The starting design is a 120-residue nanobody set against a RimJ/RimL family N-acetyltransferase from Arthrobacter. All structures and binding effects here are computed, not measured, and may be mistaken.

Target: MPLIDPFLPPGSLNRGRQPVLTVGGLTLRPWAEDDAGVVVSAYTDPDIALFNRRSITTEAEALEWIRGWPRRWQRENGASWAVCDGEGIVVGRVALSLLNLFEGDGEVGYWVLPAARGQGVAPLAVAALKRWAFDVIGLKRLQLTHSTRNSASCRVAEKTGFALEGTKRSAMRHDDGWHDMHLHAAINE

Starting nanobody: QVQLQESGGGLVQAGGSLRLSCAASGSSRLPYQDGWYRQAPGKQRELLASIARTGSATYADSVKDRFTISRDNAKNTVYLQINSLKPEDTAVYYCNSLVSISFDDLDDYWGQGTQVTVSS

Predicted starting complex, target first:
């Protein structure tokens, strides 16, 4: 017999639908198949492709990526939101790229399209995801891990209360070589 | 690359049983979660059962009393025991492996499918 029960039981996510979240004039919604064009645009951006280690160059690949997220929700191991501005235009993404109900933790991922950078999109989106994950789902911990070469991610972590826990040397290989990775985390107190 | 091959499908009478197998091959595969899906003509692919690397299994409500997922790590094979079959269980059955490609990203791998046909 396992010594401990799951921190969050199966069904903590998939008994409901993925919600729409709002924050500071932004709307975080589930991806739709009509978003395939903007997904291609995002992953052909050199920085998004480099730091996320993923290439999406066709509409068919983007549709496959989009269709994967409902499966992740159903399996309760991840979720991803399109981040939309006040006009409904996709300007970024925020996600639980990994989710573990047994441990009560998750890994936060995000990106912002080039034209929308420097406007506070990422901190707002990450904060909204953190509030939902802690207050609605009841996760205990969120992690935000980023390349040390990505200084913008470090600032986002600071603004959203993800304390630095350490630096993992040569932890991930990217297209341009090995990257050191910062590990940040927020705890649900 | 992970490759998945289903077997064990076929024609069976209502009330019968089949055991589906999904053999995985490829280097250094460390599945986050394995699963079985089915797809009837004109319908969406439906999740039936999943099994985590720890052996914890979950089931769709429609099949939880009749289907059992299991994993044999020595054979790198996932099984789906499907009992008390009904004509509405007729579909192509697919195995899926959700594999970690990094600490923060996962990818799906699919088999080609095996046909299950349940006659009345």
């Amino acid at each position: 017999m396992p010594l401990i029960d799951p921190f969050l039981p199966p069904g903590s996510l998939n008994r409901g639908r993925q919600p729409v979240l709002t924050v500071g004039g932004l709307t975080l919604r589930p991806w739709a198949e009509d978003d395939a064009g903007v997904v291609v645009s995002a992953y052909t951006d050199p920085d998004i492709a480099l730091f996320n280690r993923r290439s999406i160059t066709t509409e068919a690949e983007a549709l496959e990526w989009i269709r994967g997220w409902p499966r992740r929700w159903q399996r309760e191991n991840g979720a991803s939101w399109a981040v939309c501005d006040g006009e409904g235009i996709v300007v970024g993404r925020v996600a639980l790229s990994l989710l573990n109900l047994f441990e009560g933790d998750g890994e936060v991922g995000y990106w912002v399209l080039p034209a929308a950078r420097g406007q506070g999109v990422a901190p707002l989106a990450v904060a909204a995801l953190k509030r939902w994950a802690f207050d609605v789902i009841g996760l205990k911990r969120l992690q935000l891990t980023h390349s040390t070469r990505n200084s913008a991610s470090c600032r986002v972590a600071e603004k959203t209360g993800f304390a630095l826990e350490g630096t993992k040397r040569s932890a991930m290989r990217h297209d341009d070589g090995w990257h050191d990775m910062h590990l940040h985390a927020a705890i649900n107190e | 690359q992970v490759q998945l091959q289903e077997s064990g499908g076929g024609l069976v009478q209502a009330g019968g049983s089949l055991r589906l197998s999904c053999a995985a091959s490829g280097s250094s595969r460390l599945p986050y979660q394995d699963g079985w899906y089915r797809q009837a003509p004109g319908k969406q692919r439906e999740l039936l059962a999943s099994i985590a690397r720890t052996g914890s299994a979950t089931y769709a409500d429609s099949v939880k009393d009749r289907f059992t997922i299991s994993r044999d790590n020595a054979k790198n094979t996932v099984y789906l025991q499907i009992n008390s079959l009904k004509p509405e269980d007729t579909a192509v059955y697919y195995c899926n492996s959700l594999v970690s490609i990094s600490f923060d990203d996962l990818d799906d791998y699919w088999g080609q499918g095996t046909q299950v046909t349940v006659s009345s």

Numbering runs sequentially along each chain, without an antibody scheme. CDR3 makes most of the contacts. Its D105 and D107 form salt bridges with target R54, and D108 with R71 and R75 on a target helix. Binder L98 and L106 lie against target R72, while F103 rests on target T145, M172 and M181. From CDR1, Y32 reaches target N77. This design is the first template, and any variant that improves on the template replaces it.

## Variant 1: L98K

L98K is computed to be unfavorable. This CDR3 leucine rests against target R72 and R75, and with lysine the nanobody has no reliable placement. A positive charge beside two arginines is probably repelled.

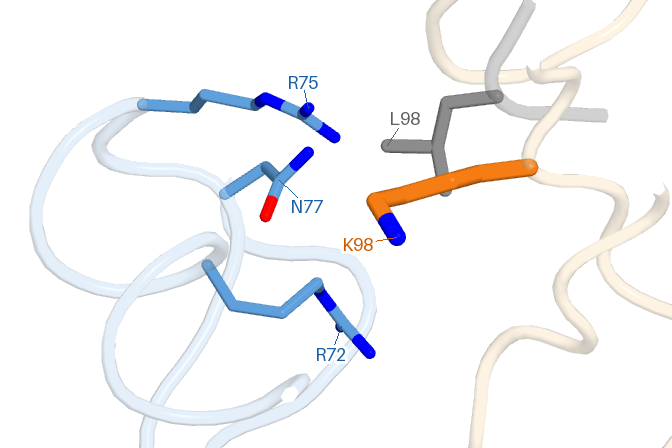
L98K beside target R72, R75 and N77, with the old side chain gray, the new one orange and target residues blue. In every panel, a dashed line is a polar contact in that particular model; the text follows the consensus of the predictions, so the two can differ.

## Variant 2: L98I, S102Q, L106A

With L98I, S102Q and L106A, computed binding goes down. Both leucines normally lean on target R72, and S102 hydrogen-bonds to target R53. Reshaping one leucine and trimming the other may loosen the packing, though the docking is too uncertain to tell.

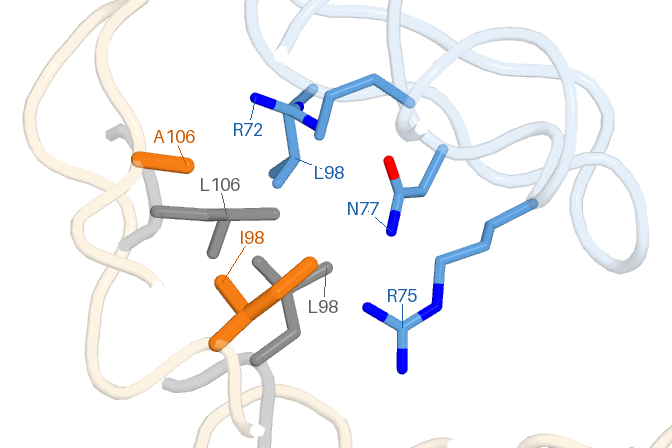
L98I and L106A near target R72, R75, N77 and L98.

## Variant 3: N96E, D104M, L106D

The CDR3 combination N96E, D104M and L106D is predicted to be harmful. In the template, N96 hydrogen-bonds to target R75, the D104 backbone bonds to target S97, and L106 touches target R72 and L98. No dependable complex emerges, so adding acids near arginines is evidently no guarantee.

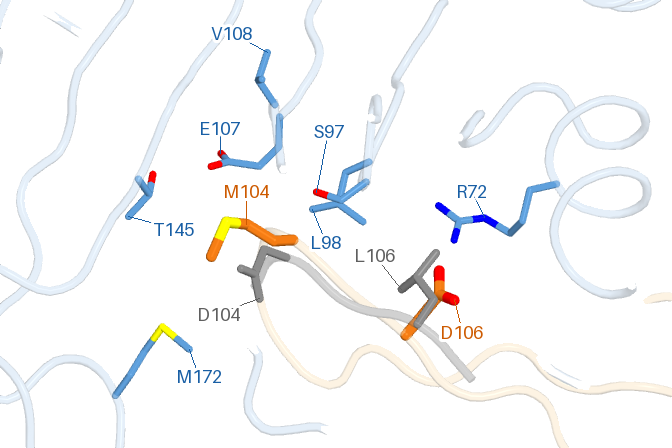
D104M and L106D, laid onto the template's pose, near target R72, S97, L98 and E107.

## Variant 4: D104W, D105H, L106D

The modelled interface deteriorates with D104W, D105H and L106D. The acid that pairs with target R54 disappears, and a charge replaces the leucine against target L98. Either could matter, as could the bulk at 104, but the binding mode is unresolved.

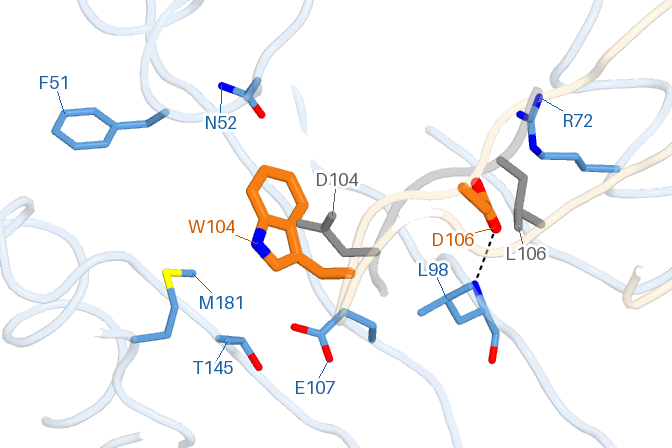
D104W and L106D with target F51, R72, L98 and E107.

## Variant 5: N96E, D105T, L106Q

Together, N96E, D105T and L106Q are predicted to be damaging. They alter the binder's partners for target R75, R54 and R72, leaving no convincing fit. Every variant that replaces L106 has fared worse, although always with other mutations present.

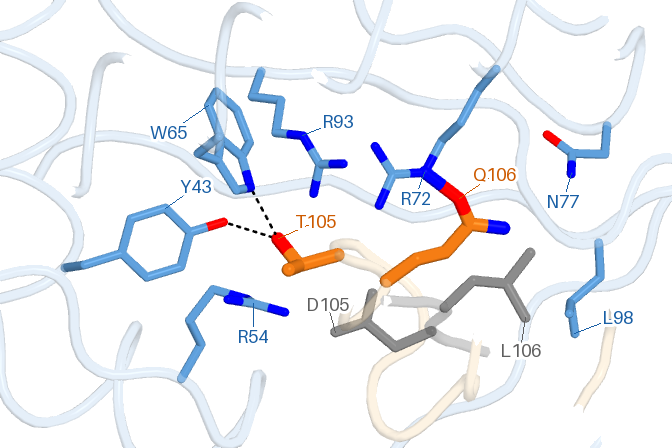
L106Q and D105T near target R54, W65, R72 and L98.

## Variant 6: Q33K, L98P

Computed binding drops with Q33K and L98P, and the orientation becomes uncertain. Q33, in CDR1, only grazes target R75 and N77. Lysine there would bring like charges together, while proline may distort CDR3 where the leucine meets target R72 and R75.

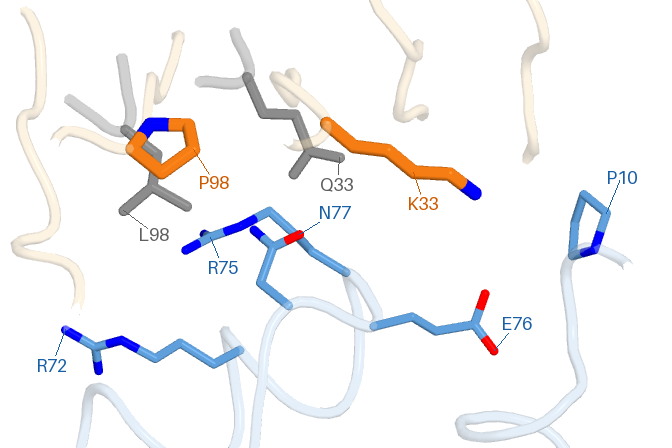
Q33K and L98P near target R72, R75 and N77.

## Variant 7: S102T, D104S, D105I

S102T, D104S and D105I are computed to be unfavorable as a set. The original residues engage target R53, S97 and R54, respectively, and the variant finds no settled position. Removing two acids from a loop facing arginines is a plausible cause.

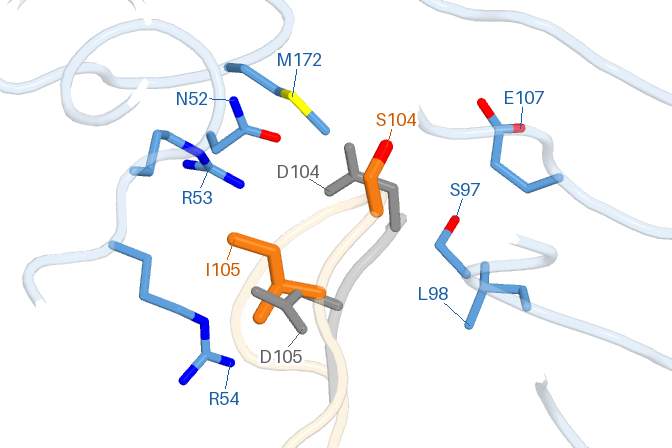
D104S and D105I beside target R53, R54, S97 and E107.

## Variant 8: Q33D

Q33D is predicted to be strongly advantageous and becomes the template. Where glutamine merely brushes the surface, aspartate forms a salt bridge with target R75, bonds to it through the backbone, and hydrogen-bonds to target N77. The short acid appears to anchor CDR1.

The surroundings shift too. Binder L47, L98 and I101 gain contact with target R75, N77 and R54, respectively. Binder S102 loses its bond to target R53, D104 its bond to S97, and L106 its contact with target L98.

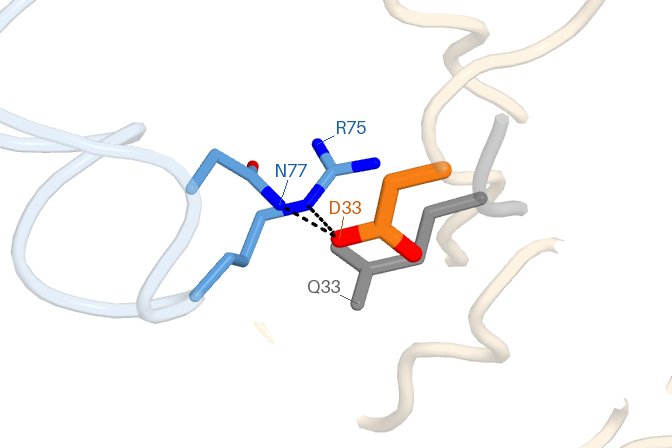
Q33D with target R75 and N77.

## Variant 9: D33H, S100E

With D33H and S100E, the modelled interface deteriorates sharply, and no trustworthy pose remains. S100, in CDR3, has no lasting contact to lose, so suspicion falls on histidine, which cannot replace the salt bridge to target R75. The glutamate may also contribute.

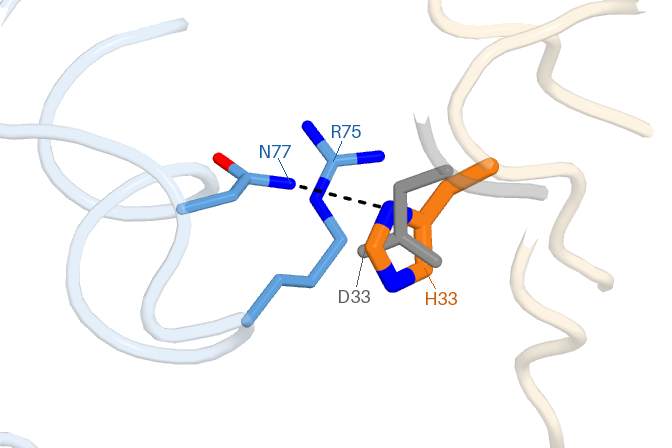
D33H beside target R75 and N77.

## Variant 10: Y32P

Y32P is predicted to be harmless but no improvement, so it is not kept. Proline gives up the tyrosine's packing on target N77 and L98 and its hydrogen bonds to the backbone of target L98 and L99. Binder R53, in CDR2, now packs against target L98 and bonds to its backbone, perhaps compensating.

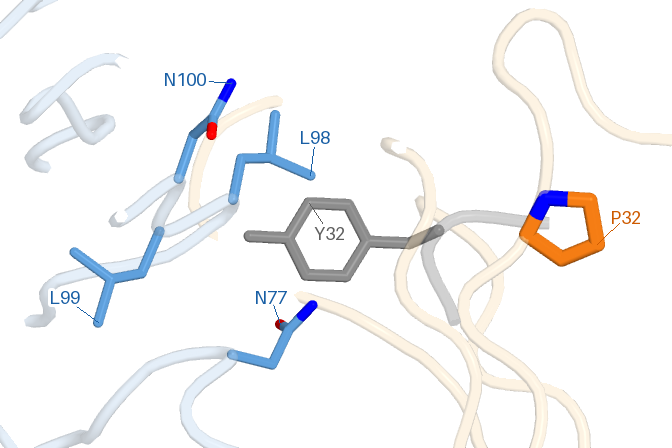
Y32P near target N77, L98 and L99.

## Variant 11: D34V, D104Y, D108L

Computed binding falls steeply with D34V, D104Y and D108L. In this template, D34 skims target R75, D104 pairs with R93 on a target strand, and D108 bridges target R71 and R72. Stripping three acids from such a basic site may explain why the nanobody no longer docks convincingly.

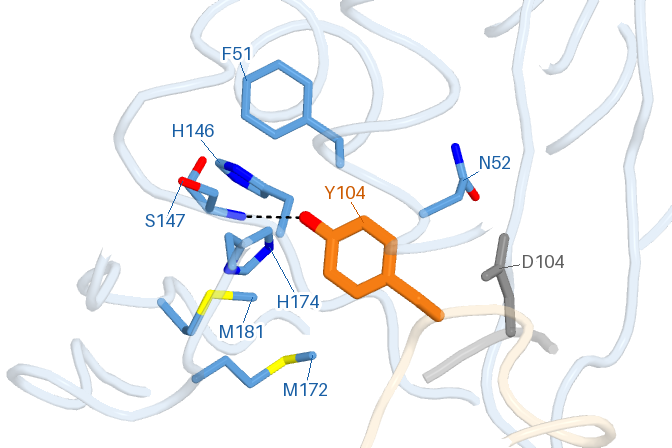
D104Y with target F51, N52, M172 and H174.

## Variant 12: P31I, Y32F

P31I with Y32F is computed to be favorable, and both enter the template. Position 31 makes no persistent contact before or after. Phenylalanine keeps the ring against target N77 and L98 but lacks tyrosine's hydrogen bonds, so the contacts do not explain the gain.

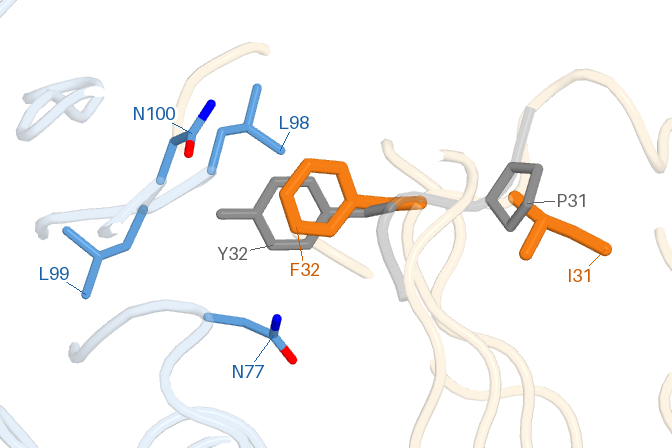
Y32F and P31I near target N77, L98 and L99.

## Variant 13: D107L

D107L is predicted to be tolerated, without benefit, and the aspartate stays. Leucine trades a salt bridge with target R54 for packing on the same arginine. Binder D105 also packs there now, and S102 meets target N52. With D105 still present, the second acid may be dispensable.

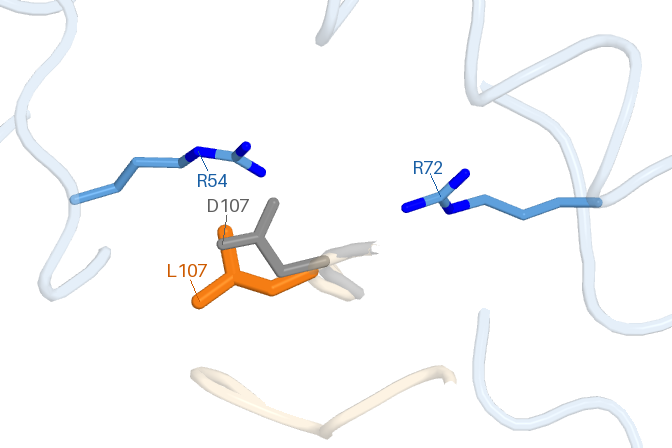
D107L beside target R54 and R72.

## Variant 14: S100L, D104W

S100L and D104W leave computed binding about level and are not carried forward. L100 makes fuller contact with target L98. W104 exchanges the salt bridge to target R93 for packing on target L98, E107 and T145. Binder S102 gains bonds to target R53 and R54, while CDR1 loses some hold on target R75 and N77, so gains and losses may cancel.

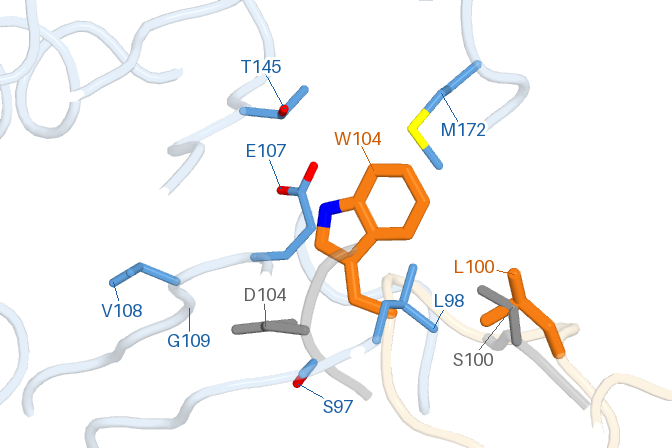
D104W and S100L near target L98, E107 and T145.

## Variant 15: D105W

D105W alone is predicted to be severely damaging. Tryptophan packs on target R54, W65 and W69, but forfeits the salt bridge to R54 and the hydrogen bond to W65. Its neighbours suffer too, with D104 losing a bond to target Y110 and L106 one to R54. A small acid seems to suit this spot, consistent with the earlier replacements at 105.

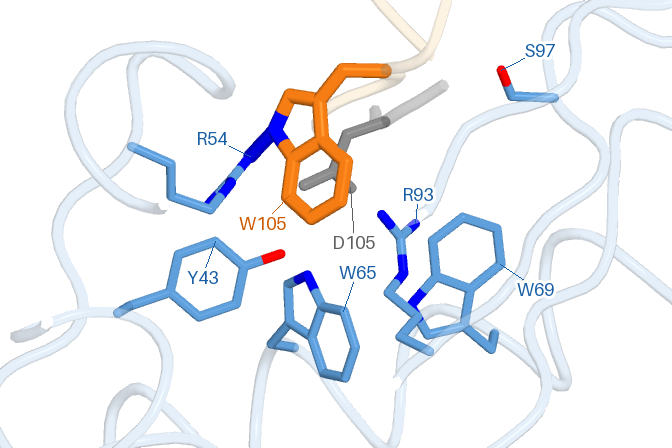
D105W among target R54, W65 and W69.

## Variant 16: G35D, N96Q, F103E

G35D, N96Q and F103E are computed to be highly unfavorable. D35, in CDR1, gains a salt bridge to target R75, but Q96 lets go of that arginine, as do binder Y37 and the D33 backbone. E103 still touches target T145 and M172 and gains a backbone bond to S97, but loses M181 and E107. Crowding at R75 and a charge against methionine are both possible causes.

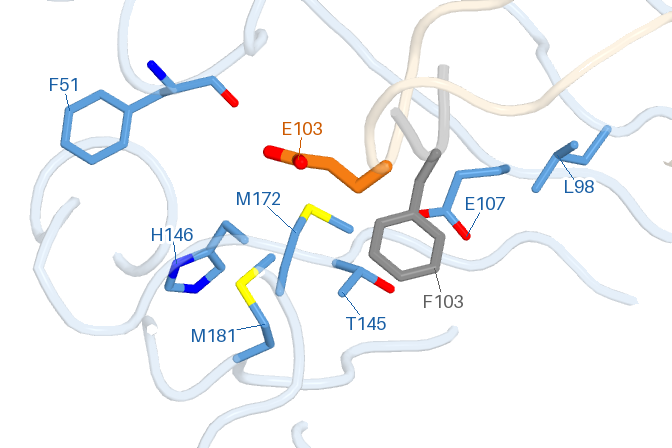
F103E near target E107, T145, M172 and M181.

## Variant 17: S56N, S102G, D104A

The modelled interface improves with S56N, S102G and D104A, and all three are kept. Position 56, in CDR2, has no stable contact either way, and 102 only skims the target. A104 gives up the salt bridge to target R93 but nestles against the strand residues A95, L96 and V108, its backbone bonding to R93 and E107. Binder F103 shifts from target E107 and T145 toward F51 and N52, and S100 settles on target L98. Smaller side chains may let CDR3 sit closer, though no mutation is isolated.

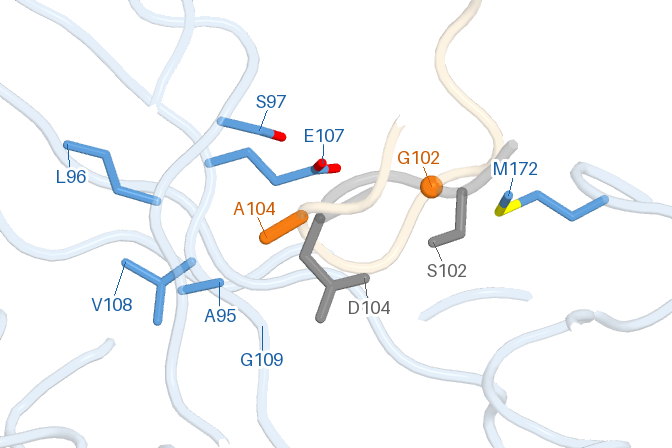
D104A and S102G by target A95, L96, E107 and V108.

## The final design

Variant 17 is the best overall, carrying P31I, Y32F, Q33D, S56N, S102G and D104A. Its interface is confidently modelled, and its predicted binding is far better than that of the start.

Final nanobody: QVQLQESGGGLVQAGGSLRLSCAASGSSRLIFDDGWYRQAPGKQRELLASIARTGNATYADSVKDRFTISRDNAKNTVYLQINSLKPEDTAVYYCNSLVSIGFADLDDYWGQGTQVTVSS

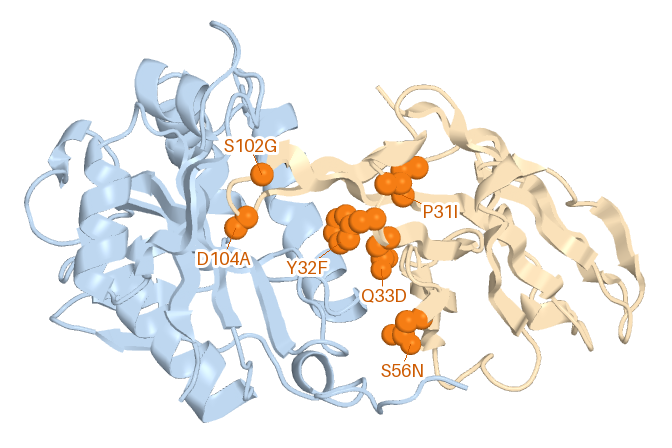
The final complex, target pale blue and binder pale orange, with side chains that differ from the start as orange spheres.

## What this target wants

The predictions favor precisely placed acids against an arginine-rich surface. The clearest cases are binder D33, facing target R75 and N77, and D105, facing target R54 and W65. Binder D108, bridging target R71 and R72, and N96, bonded to R75, are probably worth keeping, though neither is tested alone. The acid at 107 can give way to leucine.

Between these charges, the models favor nonpolar packing: binder L98 on target R75 and N77, L106 on target R72, and F103 among target F51, M172 and M181. Phenylalanine at 32 works without a hydroxyl, and glycine at 102 with alanine at 104 suits the approach to the strands, although 104 can also accommodate tryptophan.

The predictions argue against lysine near target R72 and R75, bulk in place of D105, and removing several acids together. They also caution against adding acids indiscriminately, since the variants that put one at binder position 96, 103 or 106 all fare worse.